Scientist: The target is a tetratricopeptide repeat protein from Ignavibacteria, and the sequence may be one domain of it.
Target sequence: MNEMLGNQYFIARRFSEACNALEAAYLKNPLNFSIKKKLIICYLQTDQFERAFQSFYELISDNIEIIMNTDMLKDDCPCPEIIDQTIPELKSNSEAELIIKLGILWLYCDLEKSIHYFEKVPKTHQYYQSVNKILQIEKSQQTKRN
Starting binder: MSRSDYIEFAIRFRRKVRRKYQPELEAFRGIEDEDEFYEAVEEFKDEVRREFRRELRKWKRRMRRRRRRQ

Structure prediction before any mutation:
Amino acid sequence: MNEMLGNQYFIARRFSEACNALEAAYLKNPLNFSIKKKLIICYLQTDQFERAFQSFYELISDNIEIIMNTDMLKDDCPCPEIIDQTIPELKSNSEAELIIKLGILWLYCDLEKSIHYFEKVPKTHQYYQSVNKILQIEKSQQTKRN
Amino acid sequence: MSRSDYIEFAIRFRRKVRRKYQPELEAFRGIEDEDEFYEAVEEFKDEVRREFRRELRKWKRRMRRRRRRQ
């Protein structure tokens, strides 16, 4: 099991297999944030929302630029495709987890849209306080990028 | 070119790739040999990257022409 095969599964959109290979690789190299960035997406696509959110929160707390500097081509990022699939689901089912999923995915593509979705998370959600900390981090990046 | 303009272009490009290469993406599920799988995905990745660079050049030329008219 290795990172190279996990990356190929990721490119092929076989997220369950990518998750298994990339998790094993990450355990051997837990400071490899390139792997962690891909694992967040794999967790979202394999119904592991808690792991996705926790991994996301940890990664942006360490270095949000790792996600924000995603290159759609070089990183073979599936986020635009997943966003397109998720928006119709949100319109038919207004679940807060779908809002948070969009907030996470948009950070790979567009900071302002990520902020937009995270601001929609209801105050009653268990992650509301963590989302506020995410927003503080994201909004601080807006001033740096002016 | 602004980052917002580039991101919008890149998002539209990724949507096009998904539709154009759907059969190839589905075919990857049938490749059991890991070396064969790796090589097939590498070839797909290289083709997508070539197409992206071509489309980006076309898009940049269109944006230059629009700016000249304004």
Every structure here is a model's prediction, and every effect is that model's scoring of the interface, not a measurement. Round 1 makes two mutations in the binder, R29->M near the end of helix 1 and Y38->W in helix 2. What happens?

Colleague: Predicted affinity falls a long way, so the start remains the best design so far. Before the change, the binder's R29 lies against the target's R14, while Y38 touches the target's M4 and Q8 and its backbone hydrogen-bonds to Q8. With both mutations, the model no longer places the binder with any confidence, so there are no new contacts to read. The old ones don't explain the size of the drop, and the two mutations can't be told apart.

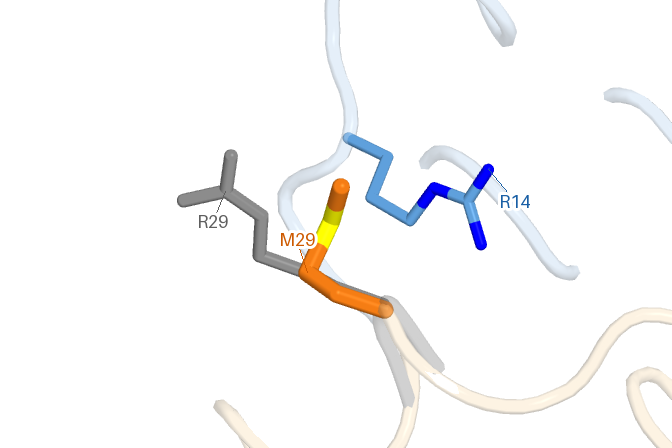
Close-up of the binder's R29->M laid onto the earlier design's pose, with the old side chain in gray, the new one in orange and the target's R14 in blue. Each close-up shows one of several predicted models, with close polar atoms joined by dashes; the text follows the consensus of the predictions, so the two can differ.

Scientist: Round 2 goes back to the start and makes one mutation in helix 1, I11->M. Does a longer, more flexible hydrophobic side chain matter there?

Colleague: Hardly at all: the variant ranks about level with the start and isn't carried forward. I11 sits against the target's P80 and W106, and M11 rests on the same two residues. One greasy side chain replaces another, which probably explains the small effect. The binder's R29 does lose its contact with the target's R14, at no visible cost.

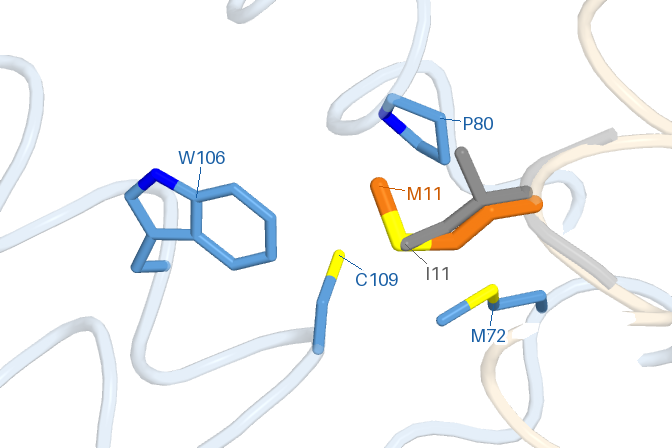
Close-up of the binder's I11->M, with the target's M72, P80, W106 and C109.

Scientist: Round 3 stays in helix 1 and puts a large, charged residue in place of a small one: A10->R, again on the start.

Colleague: This one ranks worse, and the start stands. A10 touches the target's M72. R10 still does, and its side chain adds a hydrogen bond to the backbone of the target's T70. Elsewhere, though, the binder's R29, F37 and K45 lose their contacts with the target's R14, L5 and D76. Perhaps the bulk of arginine disturbs a spot that suits a small residue, so that one new hydrogen bond doesn't pay for the losses.

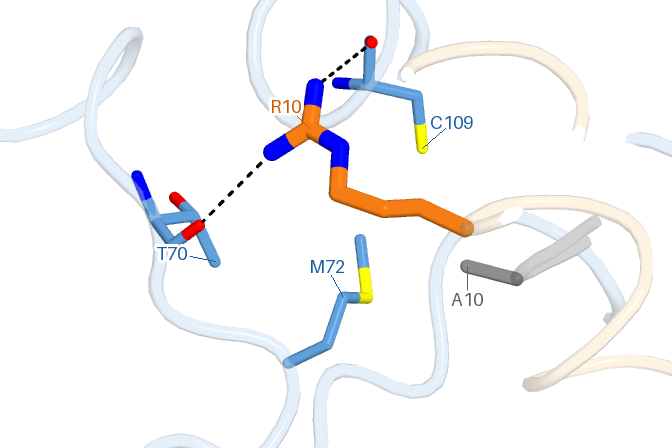
Close-up of the binder's A10->R, with the target's T70, M72 and C109.

Scientist: Round 4 pairs I7->V in helix 1 with K45->R in helix 2. Both are conservative. Do they register?

Colleague: They do. Predicted affinity rises, and both mutations are carried forward in the new best design so far. The smaller V7 only grazes the target's C109, which I7 had touched more fully, but the binder's I11 now reaches that cysteine. K45 meets the target's D76; R45 keeps that contact and adds the target's I11. Arginine's longer reach, with its positive charge kept beside an acid, may be what helps, though the pair was never split.

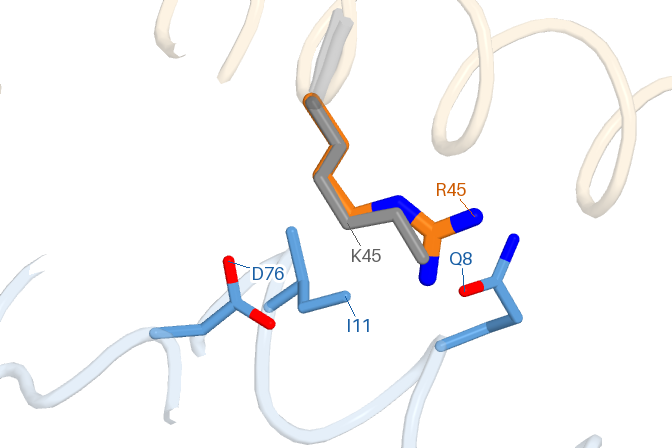
Close-up of the binder's K45->R, with the target's Q8, I11 and D76.

Scientist: Round 5 returns to position 29, this time alone and on the new background: R29->L.

Colleague: The ranking is about the same, so this mutation is not kept. The contacts change a good deal, however. R29 only brushes the target's R14, whereas L29 settles against the target's Q8, Y9 and A12 as the whole pose shifts. The binder's R3 gains a salt bridge with the target's D110, but F28 loses both its contact with A12 and its backbone hydrogen bond to R14. Gains and losses may roughly cancel.

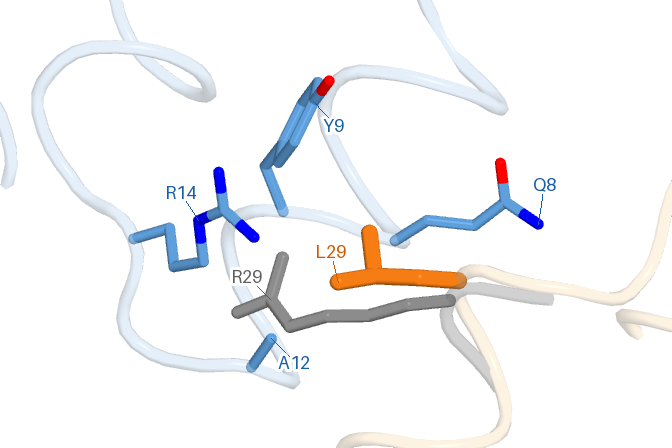
Close-up of the binder's R29->L, the old binder laid onto the new pose, with the target's Q8, Y9, A12 and R14.

Scientist: Round 6 tries a small polar residue at the same place, R29->S.

Colleague: Predicted affinity drops sharply, and the design from round 4 stays in front. The model finds no placement it trusts for this variant. R29 had only a marginal contact with the target's R14, so the contacts don't account for so large a loss.

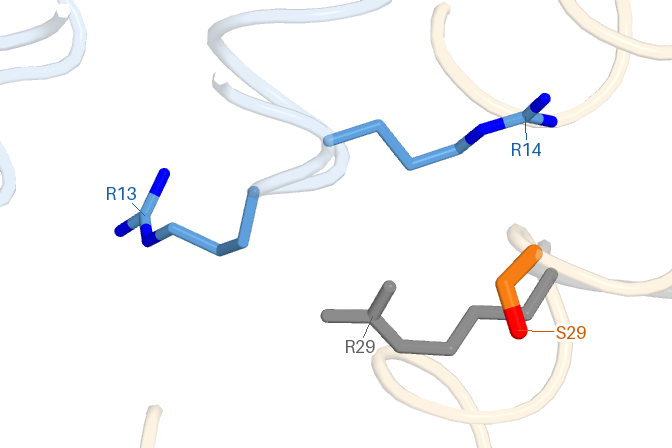
Close-up of the binder's R29->S laid onto the earlier design's pose, with the target's R13 and R14.

Scientist: Round 7 swaps a charge for an aromatic ring in the middle of helix 1: R14->Y.

Colleague: It ranks far better and becomes the best design so far, so Y14 is carried forward. The binder's R14 touches the target's D76, C77 and P80 and hydrogen-bonds to the backbone of D76 and C77, but it also sits close to the target's R13, which has the same charge. Y14 keeps only the contact with P80. Relief from that repulsion, plus an aromatic ring against a proline, is a plausible reason for the gain. In addition, the binder's R3 now hydrogen-bonds to the backbone of the target's C109.

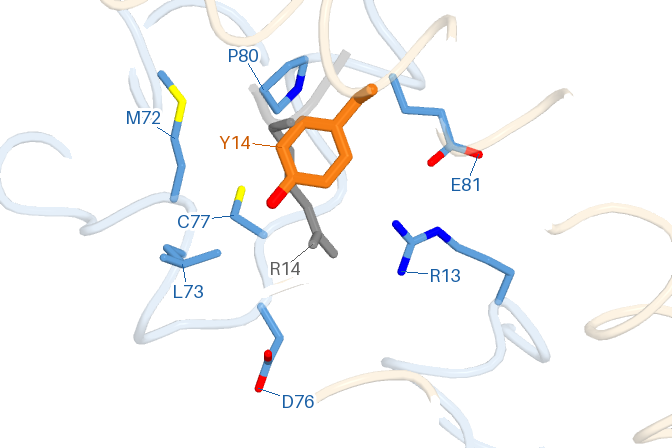
Close-up of the binder's R14->Y, with the target's R13, M72, L73, D76, C77, P80 and E81.

Scientist: Round 8 moves to helix 2 with two mutations, R49->E, which reverses a charge, and F52->L.

Colleague: The pair ranks far worse and is dropped. R49 touches the target's L73, hydrogen-bonds to the backbone of K74 and forms a salt bridge with D76. E49 holds none of these, while L52 still meets L73 as F52 did. A negative charge near the target's D76 would be expected to repel, which makes E49 the likelier culprit, but the mutations were not tested separately.

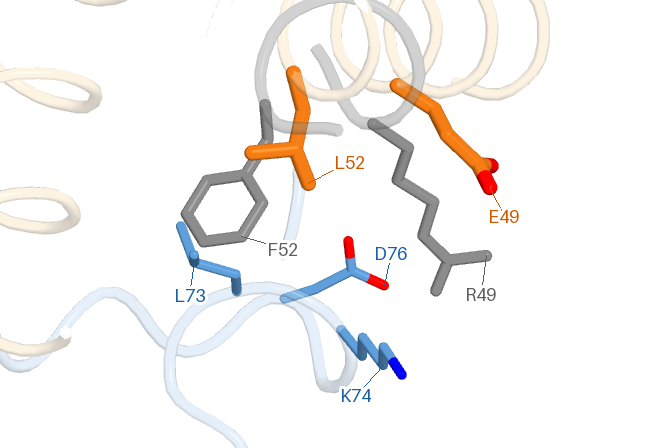
Close-up of the binder's R49->E and F52->L, with the target's L73, K74 and D76.

Scientist: Round 9 puts histidine at two arginine positions, R18->H in helix 1 and R45->H in helix 2.

Colleague: Predicted affinity falls heavily, so the design from round 7 holds. R18 touches the target's E81 and Q85; H18 keeps only a hydrogen bond to E81. H45 still meets the target's I11 and D76, and even hydrogen-bonds to D76. Histidine is shorter than arginine and mostly uncharged at neutral pH, so weaker attraction to these acids is a fair guess. Which position matters more is unknown.

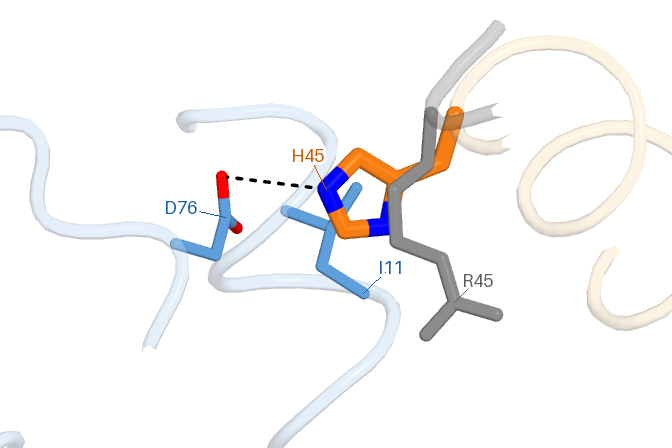
Close-up of the binder's R45->H, with the target's I11 and D76.

Scientist: Round 10 trims a side chain in helix 2: V41->A.

Colleague: For so small a change the effect is large: the variant ranks far worse and is not kept. V41 touches the target's Q8 and I11, and A41 reaches only Q8. The lost hydrophobic contact with I11 probably contributes. The binder's Y14 and L25 also let go of the target's P80 and A12.

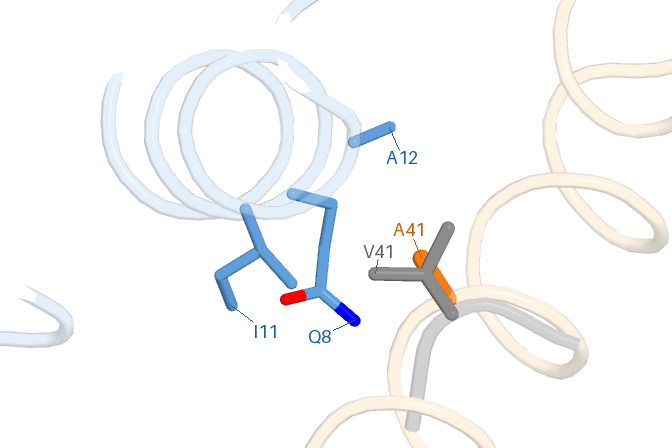
Close-up of the binder's V41->A, with the target's Q8, I11 and A12.

Scientist: Round 11 tries V41->T, close to valine in size but polar, together with F52->M.

Colleague: It ranks worse, and neither mutation is carried forward. T41 gains a hydrogen bond to the target's Q8 but, like alanine, loses I11. M52 stays on the target's L73, as F52 did. The likely reading is that this spot rewards greasy contact over an extra polar one, though F52->M may share the blame.

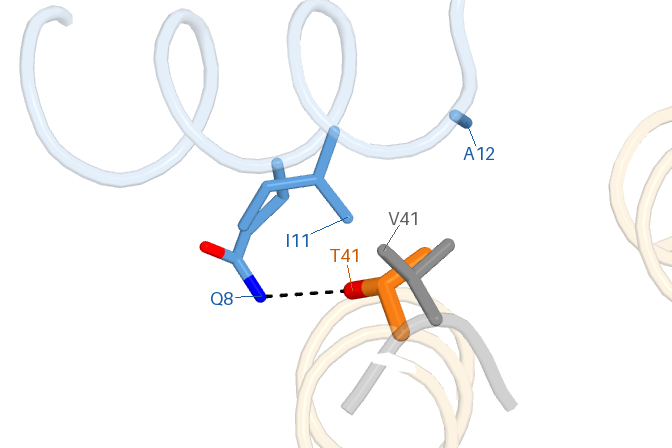
Close-up of the binder's V41->T, with the target's Q8, I11 and A12.

Scientist: Round 12 keeps the charge but changes its shape, near the start of helix 1: R3->K.

Colleague: Predicted affinity falls, and R3 stays. Its side chain hydrogen-bonds to the backbone of the target's C109. K3 loses that bond and ends up near the target's R145, another positive charge. The lost bond and the new repulsion both point the same way.

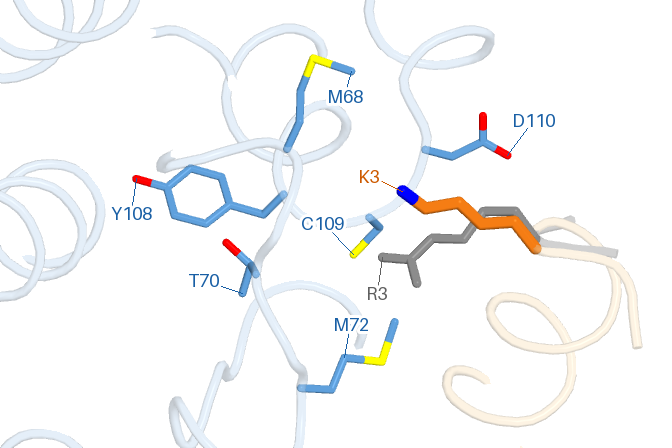
Close-up of the binder's R3->K, with the target's M68, T70, M72, Y108, C109 and D110.

Scientist: Round 13 tests a big aromatic at position 45: R45->W.

Colleague: This ranks far worse and is not kept. R45 lies against the target's I11 and D76. W45 keeps I11 and hydrogen-bonds to D76, yet it has no positive charge to offer that acid, which may be the main cost. The binder's L25 and R29 also lose their contacts with the target's A12 and R14.

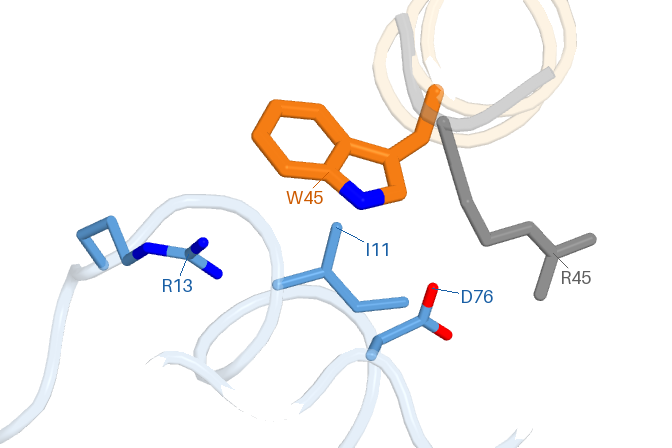
Close-up of the binder's R45->W, with the target's I11, R13 and D76.

Scientist: Round 14 replaces two helix 1 arginines with uncharged residues, R3->Y and R18->L.

Colleague: The predicted loss is large, and the best design so far is unchanged. No trustworthy placement comes out of the model. What is at stake is R3's hydrogen bond to the backbone of the target's C109 and R18's contacts with the target's E81 and Q85. Losing two positive charges from a face that meets acids may hurt, but the result can't be divided between them.

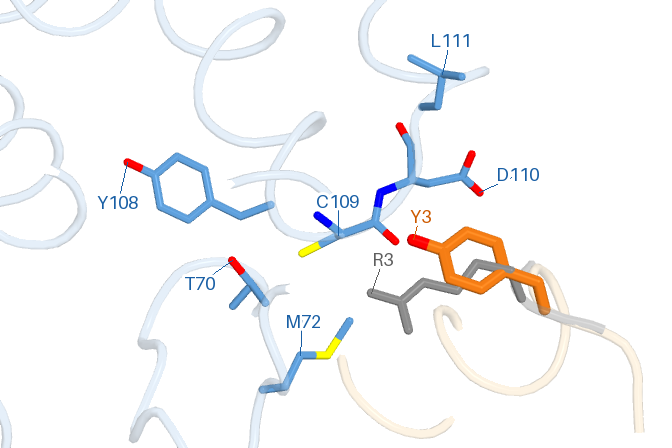
Close-up of the binder's R3->Y laid onto the earlier design's pose, with the target's T70, M72, Y108, C109, D110 and L111.

Scientist: Round 15 combines R3->D with I11->L, both in helix 1.

Colleague: Again the design ranks far worse, and both mutations are dropped. D3 has no lasting contact with the target, so the hydrogen bond to the backbone of C109 is gone. L11 still touches the target's P80 and W106 but gives up D84. Swapping the charge at position 3 seems the harsher change, although only the pair was tested.

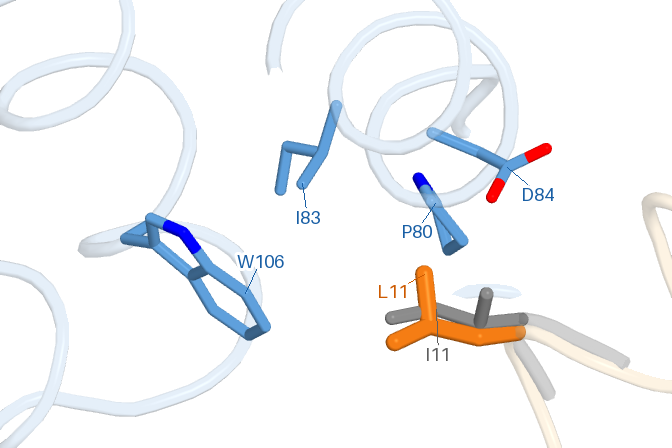
Close-up of the binder's I11->L, with the target's P80, I83, D84 and W106.

Scientist: Round 16 brings back two mutations already seen singly, I11->M and R29->L, now together and with Y14 in place.

Colleague: Predicted affinity rises, and both are carried forward in a new best design so far. The pose shifts. M11 now spans the target's M72, P80, I83 and W106, and L29 replaces a like-charged neighbor, the target's R14, with contacts to Q8, Y9 and A12. The binder's Y14 also gains the target's M72 and L73. Each mutation alone was neutral on an earlier background, so the gain may depend on the combination, on Y14, or on both. More hydrophobic contact is the probable theme.

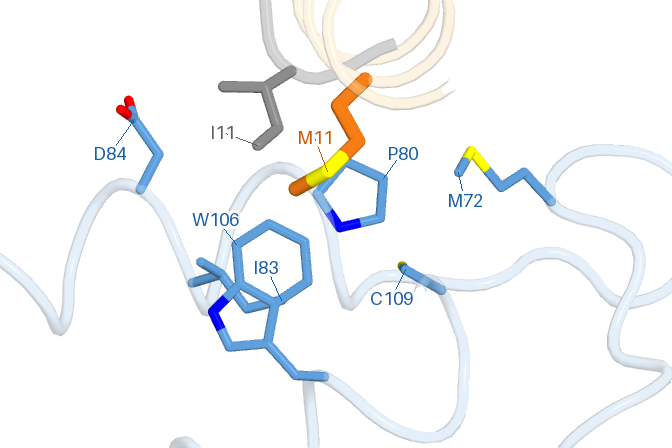
Close-up of the binder's I11->M, with the target's M72, P80, I83, D84, W106 and C109.

Scientist: Round 17 revisits position 3 in this new pose, with R3->Q alongside K20->I, also in helix 1.

Colleague: The ranking hardly moves, and the mutations are not kept. In the shifted pose R3 only skims the target's C109, and Q3 touches nothing steadily. Position 20 has no steady contact before or after. With so little to lose at either place, a flat result makes sense.

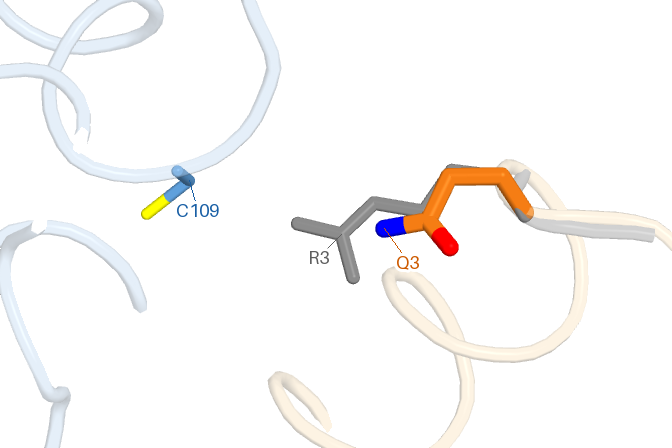
Close-up of the binder's R3->Q in round 17, with the target's C109.

Scientist: Round 18 repeats R3->Q but pairs it with G30->K, at the end of helix 1.

Colleague: No real change in predicted affinity here either, and the best design so far stays put. Q3 again has no lasting partner, and neither G30 nor K30 holds on to the target. An added charge that meets nothing would be expected to do little.

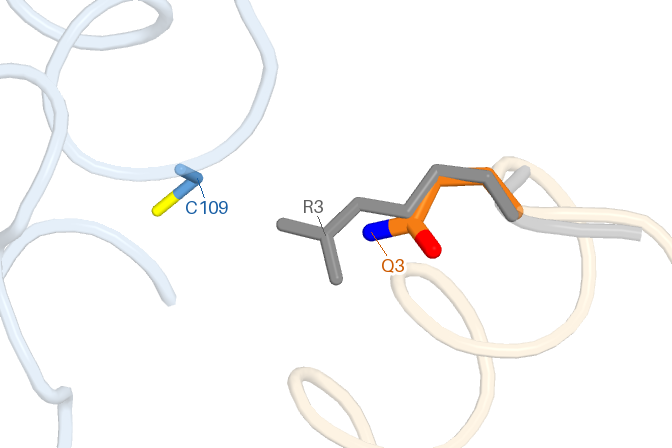
Close-up of the binder's R3->Q in round 18, with the target's C109.

Scientist: Round 19 reverses a charge in helix 2, R53->E.

Colleague: It ranks about the same and is not carried forward. Neither R53 nor E53 makes steady contact with the target in this pose, so even a full charge reversal has little to act on.

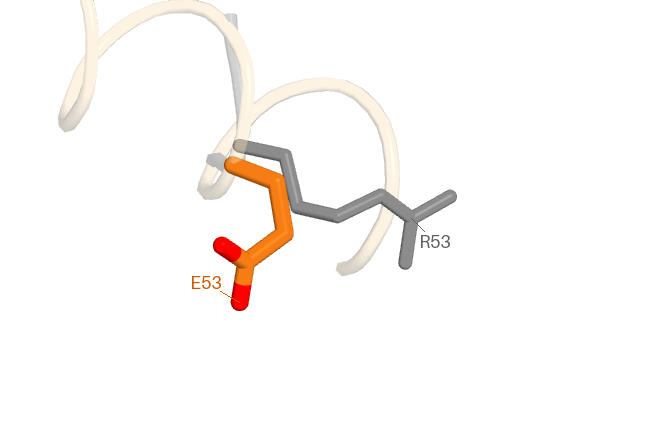
Close-up of the binder's R53->E, where no target residue is close enough to be drawn.

Scientist: Which design comes out on top overall, then?

Colleague: The one from round 16, carrying I7->V, I11->M, R14->Y, R29->L and K45->R. It ranks far better than the start, and its interface is predicted with confidence.
Final design: MSRSDYVEFAMRFYRKVRRKYQPELEAFLGIEDEDEFYEAVEEFRDEVRREFRRELRKWKRRMRRRRRRQ

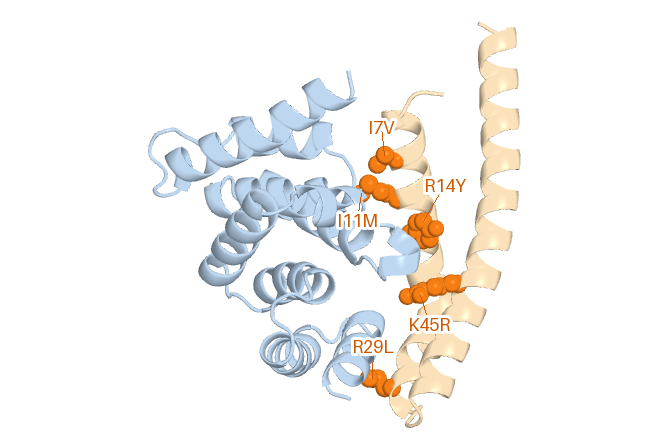
The whole final complex, with the target in pale blue, the binder in pale orange and the side chains that differ from the start as orange spheres.

Scientist: So what does this target want from a binder?

Colleague: The predictions favor a greasy strip on helix 1 with positive charges beside it. At 11, a flexible hydrophobic such as methionine suits the target's M72, P80, I83 and W106. At 14, tyrosine clearly beats arginine. Position 10 prefers to stay small. At 29, leucine works in the final pose while serine fails badly; methionine was tried only alongside Y38->W, so its failure there proves little.

On helix 2, 41 favors valine: alanine costs a lot, and threonine did no better in a pair. Position 45 wants arginine, which pairs with the target's D76. Tryptophan there is heavily penalized, and histidine fell too, though together with R18->H.

Keep R15 and R18, which form predicted salt bridges with the target's D84 and E81; that advice rests mostly on contacts, since R18 changed only in pairs and R15 never did. Avoid acids facing D76, with the caution that R49->E was tested only with F52->L. Position 3 depends on the pose: lysine hurt in the earlier one, while glutamine made no difference in the final one. Mutations at 20, 30 and 53, which don't touch the target, are expected to change little.